Q: The target is prefoldin subunit beta: MDNPNTQDIQALVQELQLARNQIQTVSTQINEISLTLESLSKQDKNRPVFRAVGNLLLEVDDRDELVNELSTSKETFESHLQRMVERENELRSQYDSVVSSME

The starting nanobody, numbered sequentially along its chain, is: EVQLVESGGGVVQPGRSLRLSCAASGFTFSDYYMHWVRQAPGKGLEWIGNINTGGSTNYNPSLKSLVTISRDDSTNTLYLQMNSLRAEDTAIYYCARGVPILGGLGYNLLLSWGKGTLVTVSS

This is the structural model for those sequences.
């Protein structure tokens, strides 16, 4: 039979792992957007860019609009990442408090 | 510089199989979705399918039984296996680098294209 501190620690560890997984996922997405923006800035004007939507290929007519859309999305994901990092820090502090209280 | 070089095209008889390759350089191949696209004479571009960073594939439903896409991240190579080729499979076959975008519509951008390799299916 688990004591209450053991259950609190187990729950915190599980929440910490979930938070870390979410941070890694969002960080990967930010990195992909950053690589895309860099590639677009260097793209030859004569080389078309397509959106793949299902099995359809749709040519991008306005690359400046695409860059703006991607930049806005990146800012949104960066804001989410900041909030996720703050949540992880809170969970770490709670974990440390529970562990310290077991002396 | 990003480079994609398709190879393996040529003249083949109907009913035969053919494996196309795409050699990639100038980017971290394992970080990207990769796509195959083809264009038959006088026709528009037709998406064949893609393969994600984890190796999972999605195919155009009309081609699903005829094609298999694979990748080898250790050699930066994308493959297209085509079976039971028909005259209507005559086309220029292109590989393309794609990036999934999470902001908004959830589509892939195809940013870089090879020059293509011609496959002619005739008796």
């Amino acid at each position: 039979m688990d004591n209450p501190n053991t259950q609190d620690i187990q729950a915190l560890v599980q929440e910490l792992q979930l938070a870390r997984n979410q941070i890694q996922t969002v960080s990967t997405q930010i990195n992909e957007i950053s690589l895309t923006l860099e590639s677009l800035s260097k793209q030859d004007k004569n080389r078309p860019v397509f959106r793949a939507v299902g099995n359809l290929l749709l040519e991008v007519d306005d690359r400046d609009e695409l860059v703006n859309e991607l930049s806005t999305s990146k800012e949104t994901f960066e804001s989410h990442l900041q909030r996720m990092v703050e949540r992880e820090n809170e969970l770490r502090s709670q974990y440390d408090s529970v562990v310290s209280s077991m002396e | 510089e990003v480079q994609l070089v398709e190879s393996g095209g040529g003249v083949v008889q109907p009913g035969r199989s053919l494996r196309l390759s795409c050699a990639a350089s100038g980017f971290t191949f394992s970080d990207y979705y990769m796509h195959w696209v083809r264009q038959a004479p006088g026709k528009g571009l037709e998406w064949i399918g893609n393969i994600n960073t984890g190796g999972s594939t999605n195919y155009n439903p009309s081609l699903k039984s005829l094609v298999t896409i694979s990748r080898d991240d250790s050699t930066n190579t994308l493959y297209l296996q085509m079976n039971s080729l028909r005259a209507e499979d005559t086309a220029i076959y292109y590989c393309a680098r794609g990036v999934p975008i999470l902001g908004g519509l959830g589509y892939n951008l195809l940013l870089s294209w090879g020059k293509g390799t011609l496959v002619t299916v005739s008796s």

A: All structures and changes in binding here are computed predictions, with nothing measured in the lab.

Q: What does L110G do in the binder's CDR3?

A: It is expected to hurt. L110 packs against target A52 and forms a backbone-to-backbone hydrogen bond with target F50. The variant cannot be placed reliably, but glycine removes the side chain and may loosen the backbone that pairs with this target strand.

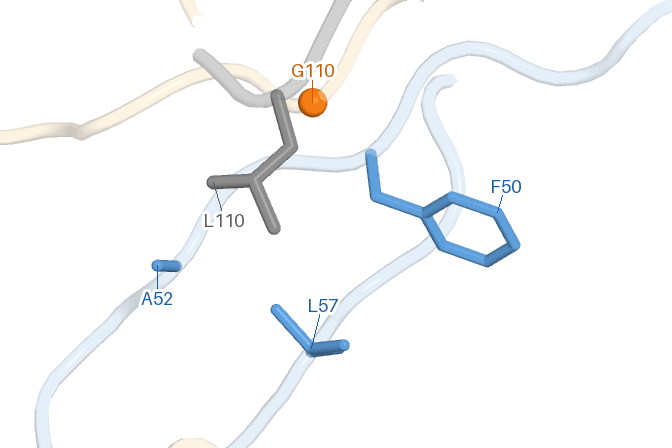
L110G beside target F50, A52 and L57, with the old side chain in gray, the new residue in orange and target residues in blue. In every panel, a dashed line is a polar contact in that particular model; some don't hold up in repeat predictions, and the text doesn't count them.

Q: And V99A+L109I, in the same loop?

A: The pair scores about level with the parent sequence and is not kept. Binder V99 only grazes target T36, while L109 rests against target R51 and L66. The new contacts are uncertain, though isoleucine plausibly preserves leucine's hydrophobic bulk.

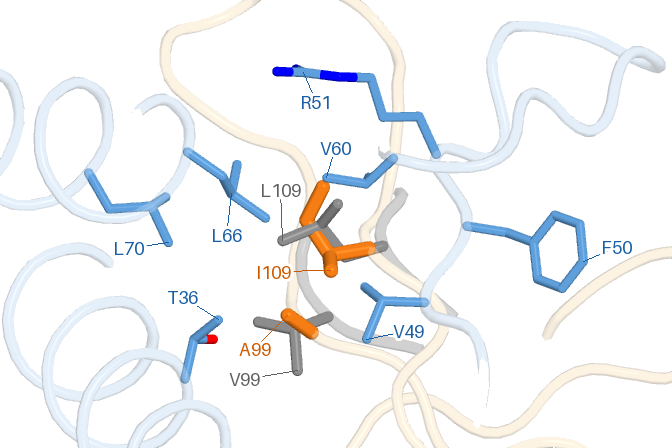
V99A+L109I with target T36, R51 and L66.

Q: What about V99T+Y107L?

A: This is expected to enhance affinity and becomes the parent sequence. T99 brushes target T36, as valine does. L107 gives up tyrosine's hydrogen bond to target R51 but still lies against it, and contacts target L70 in place of V53. Binder L102, N108 and L110 gain packing with target E32, A52 and L57, respectively. Neither mutation can be credited alone.

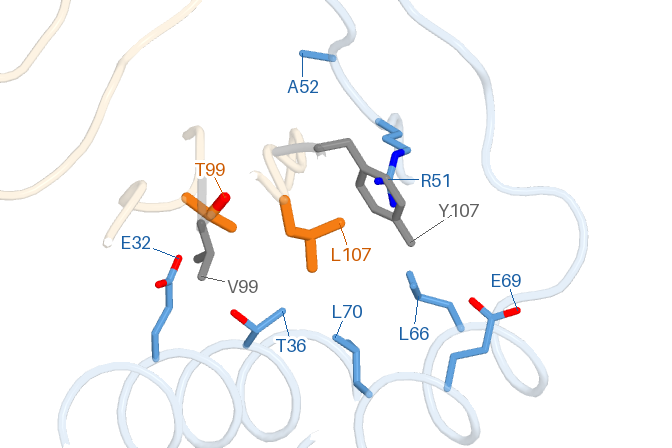
V99T+Y107L with target T36, R51 and L70.

Q: How does L109V fare on that background?

A: It scores below the parent sequence. No reliable arrangement emerges, but valine is a carbon shorter and may not reach target R51 and L66 as leucine does.

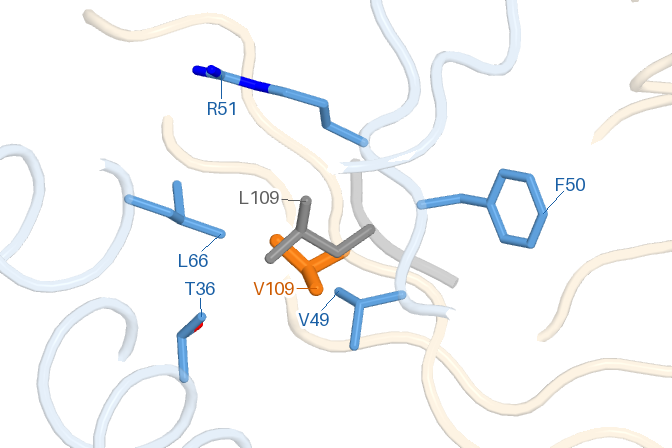
L109V near target V49, R51 and L66.

Q: And a polar residue there, L109Q?

A: It is expected to reduce affinity sharply. Its contacts are unresolved, but an amide probably suits the nonpolar surface of target L66 and the stem of R51 poorly.

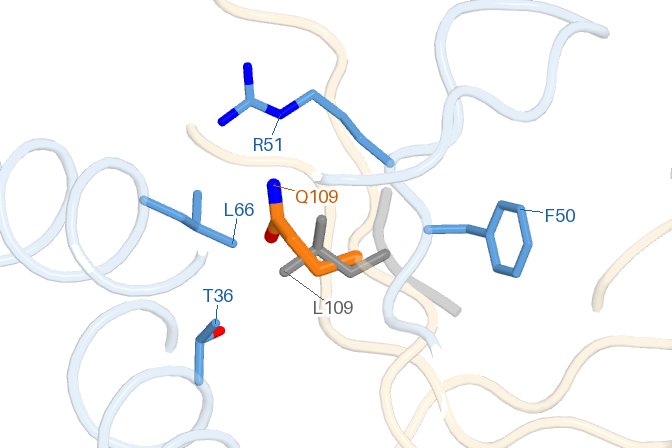
L109Q near target F50, R51 and L66.

Q: What about an aromatic one, L109W?

A: A weaker binder is expected. Tryptophan is hydrophobic but may be too bulky for leucine's place beside target R51 and L66, although there is no dependable structure to confirm that.

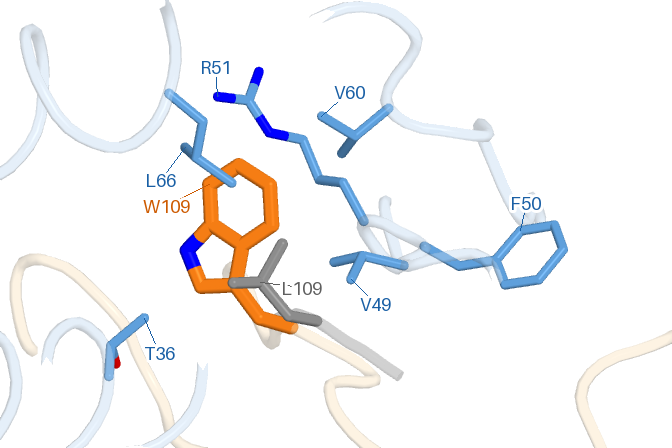
L109W with target R51, V60 and L66.

Q: What happens with S112I, at the end of CDR3?

A: It is expected to hurt. In the parent sequence, S112 has a backbone hydrogen bond with target Q43. A larger, branched side chain might disturb that geometry, but the variant's placement is uncertain.

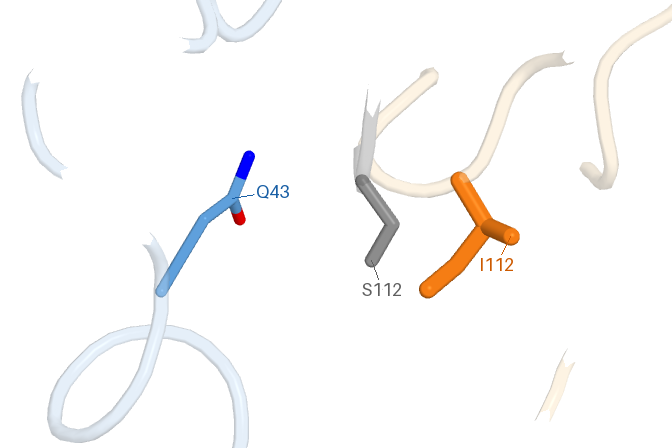
S112I beside target Q43.

Q: And L102S, earlier in the loop?

A: Little change is predicted, so leucine stays. L102 packs against target E32, which serine only skims. Binder P61 gains contact with target N55, while hydrogen bonds from binder S112 to target Q43 and binder W113 to target P48 disappear. These shifts may offset one another.

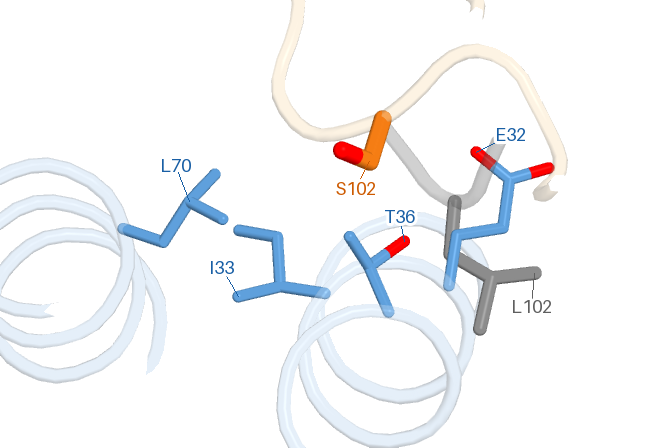
L102S near target E32, I33 and T36, with the old binder laid onto the new pose.

Q: What does L109P do?

A: It scores far below the parent sequence. The complex is poorly defined, but proline probably sacrifices leucine's packing with target R51 and L66. It may also distort the backbone between binder N108 and L110, which both pair with the target strand.

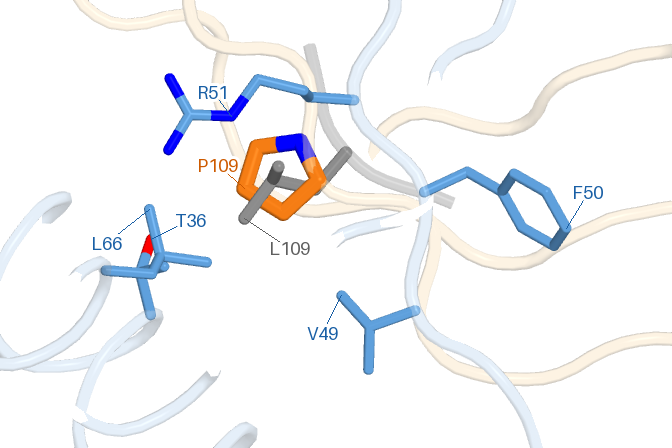
L109P with target F50, R51 and L66.

Q: How about Y32Q in the binder's CDR1?

A: It is expected to make little difference and is not carried forward. Y32 makes only glancing contact with target L35, and glutamine finds no consistent partner, suggesting a peripheral position in this parent sequence.

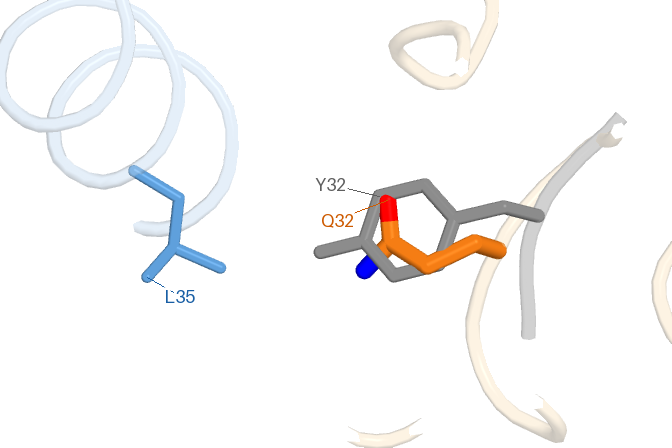
Y32Q beside target L35.

Q: And L109A in CDR3?

A: This is expected to be a much weaker binder. No trustworthy placement is available, but a methyl group would presumably leave most of leucine's space against target R51 and L66 empty.

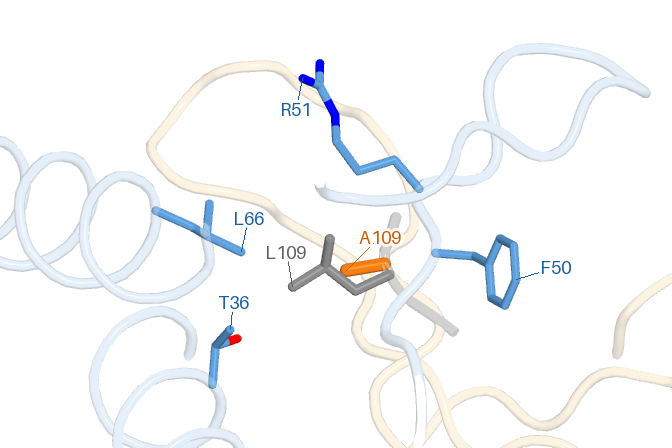
L109A near target T36, R51 and L66.

Q: What about L111N?

A: It is expected to reduce affinity. L111 sits against target V49 in the parent sequence. Asparagine's contacts cannot be assigned, but a shorter, polar side chain is probably a poor match for that hydrophobic neighbour.

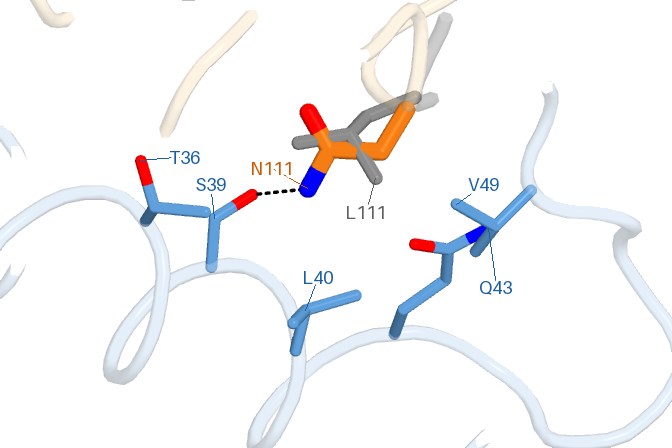
L111N among target T36, L40, Q43 and V49.

Q: How does P100F fare?

A: It is expected to help, and it joins the parent sequence. Proline scarcely meets target E32, whereas F100 makes a backbone hydrogen bond with it. Binder T99 gains a hydrogen bond to target T36, and binder I101 settles against target I33 and T36. Binder L102 loses its packing with E32, and binder W113 its hydrogen bond to target P48. The benefit may come from freeing the backbone of proline's constraint more than from the aromatic ring.

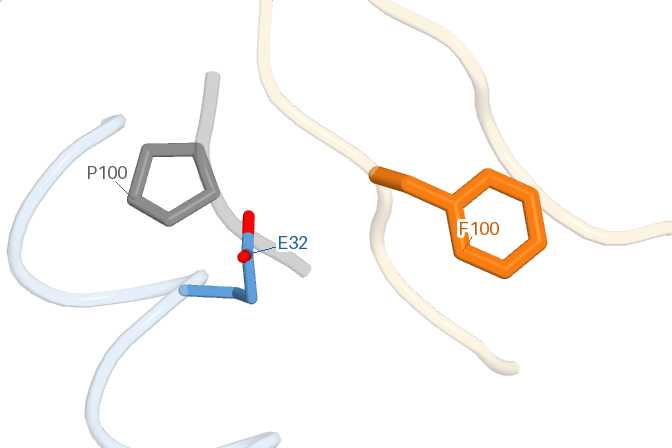
P100F beside target E32, with the old binder laid onto the new pose.

Q: What about L107Y, which restores the starting residue?

A: It scores above the parent sequence and is kept. Tyrosine retains the packing with target R51 and adds a hydrogen bond that leucine's side chain cannot make. Binder F100 gains a backbone hydrogen bond with target Q29, while binder I101 and N108 lose packing with target T36 and A52, respectively. This hints that V99T drives the earlier paired gain, although the loop now differs at position 100.

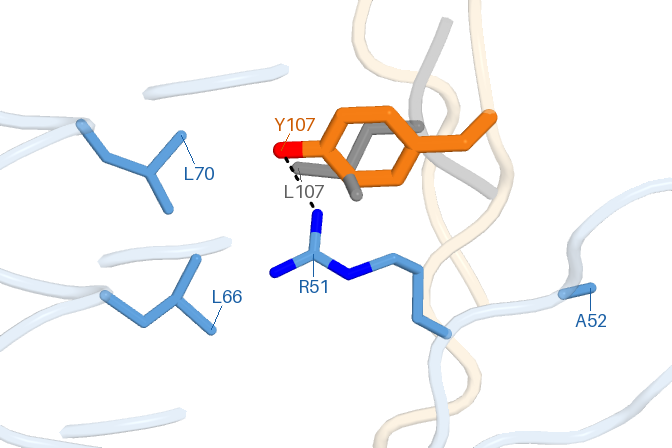
L107Y with target R51, A52, L66 and L70.

Q: And G103I?

A: No clear change is predicted, so the parent sequence stands. Glycine has no stable target contact, while isoleucine reaches target S73 on a helix. That contact alone appears to add little.

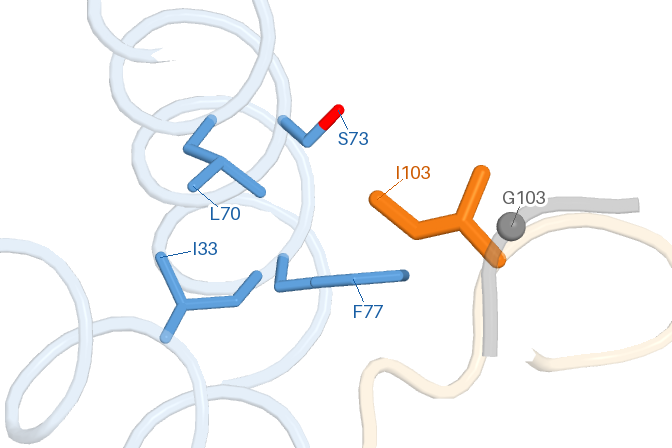
G103I near target L70, S73 and F77.

Q: What does Y33H+L102P+G103I do, across CDR1 and CDR3?

A: It is expected to enhance affinity, and all three mutations are kept. Where Y33 only grazes target E32, H33 packs against it and forms a hydrogen bond, a natural pairing of histidine with a carboxylate. P102 loses leucine's backbone hydrogen bond with target Q29 but keeps the packing there and adds hydrophobic target I33 and F77. I103 lies against target E69 and S73.

Elsewhere, binder I101 shifts from target I33 to T36, binder L111 shifts from target T36 to S39, binder L109 gains target V49, and binder F100 loses its bond with Q29. A closer fit to the helices may explain the gain, but no single mutation can claim it, and G103I alone is about neutral.

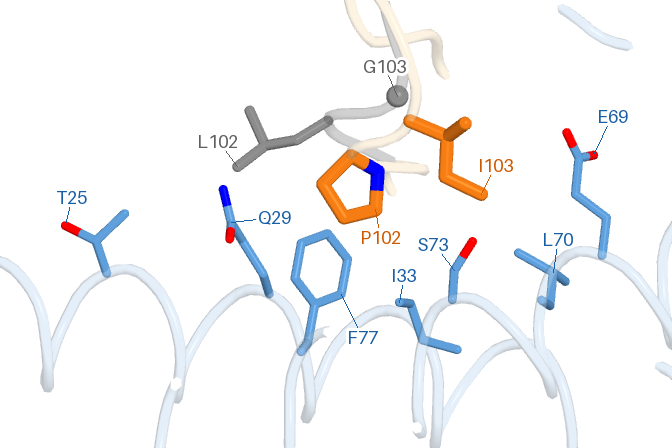
L102P+G103I with target Q29, I33, E69, S73 and F77.

Q: Which design comes out best overall?

A: The one carrying Y33H+V99T+P100F+L102P+G103I, which has a confidently modelled interface and is expected to be a much stronger binder than the start: EVQLVESGGGVVQPGRSLRLSCAASGFTFSDYHMHWVRQAPGKGLEWIGNINTGGSTNYNPSLKSLVTISRDDSTNTLYLQMNSLRAEDTAIYYCARGTFIPIGLGYNLLLSWGKGTLVTVSS

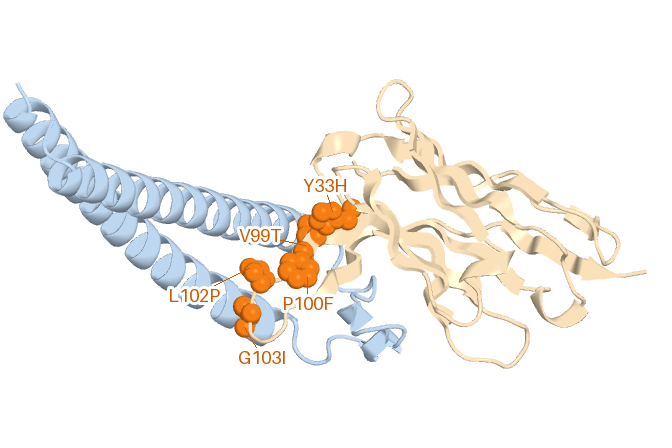
The whole final complex, with the target in pale blue, the binder in pale orange and side chains that differ from the start as orange spheres.

Q: What does this target want from a binder?

A: The predictions favor a CDR3 that pairs with the target's strand, through the backbones of binder N108 and L110, and surrounds that pairing with hydrophobic side chains. Binder position 109 wants leucine-sized bulk against target V49, R51 and L66, with isoleucine tolerated alongside V99A. Tyrosine is preferred at 107 in the F100 background, bonding to target R51. Binder framework residues V37, L45, W47 and W113 supply nonpolar cover for target F50, N55 and L57, though no variant tests them.

Along the helices, the predictions favor hydrogen bonds from binder H33 and F100 to target E32, T99 to target T36, and R97 to target S39, with nonpolar packing from binder I101, P102 and I103. They disfavor smaller, polar or oversized residues and proline at binder position 109, as well as proline at 100, glycine at 110, asparagine at 111 and isoleucine at 112.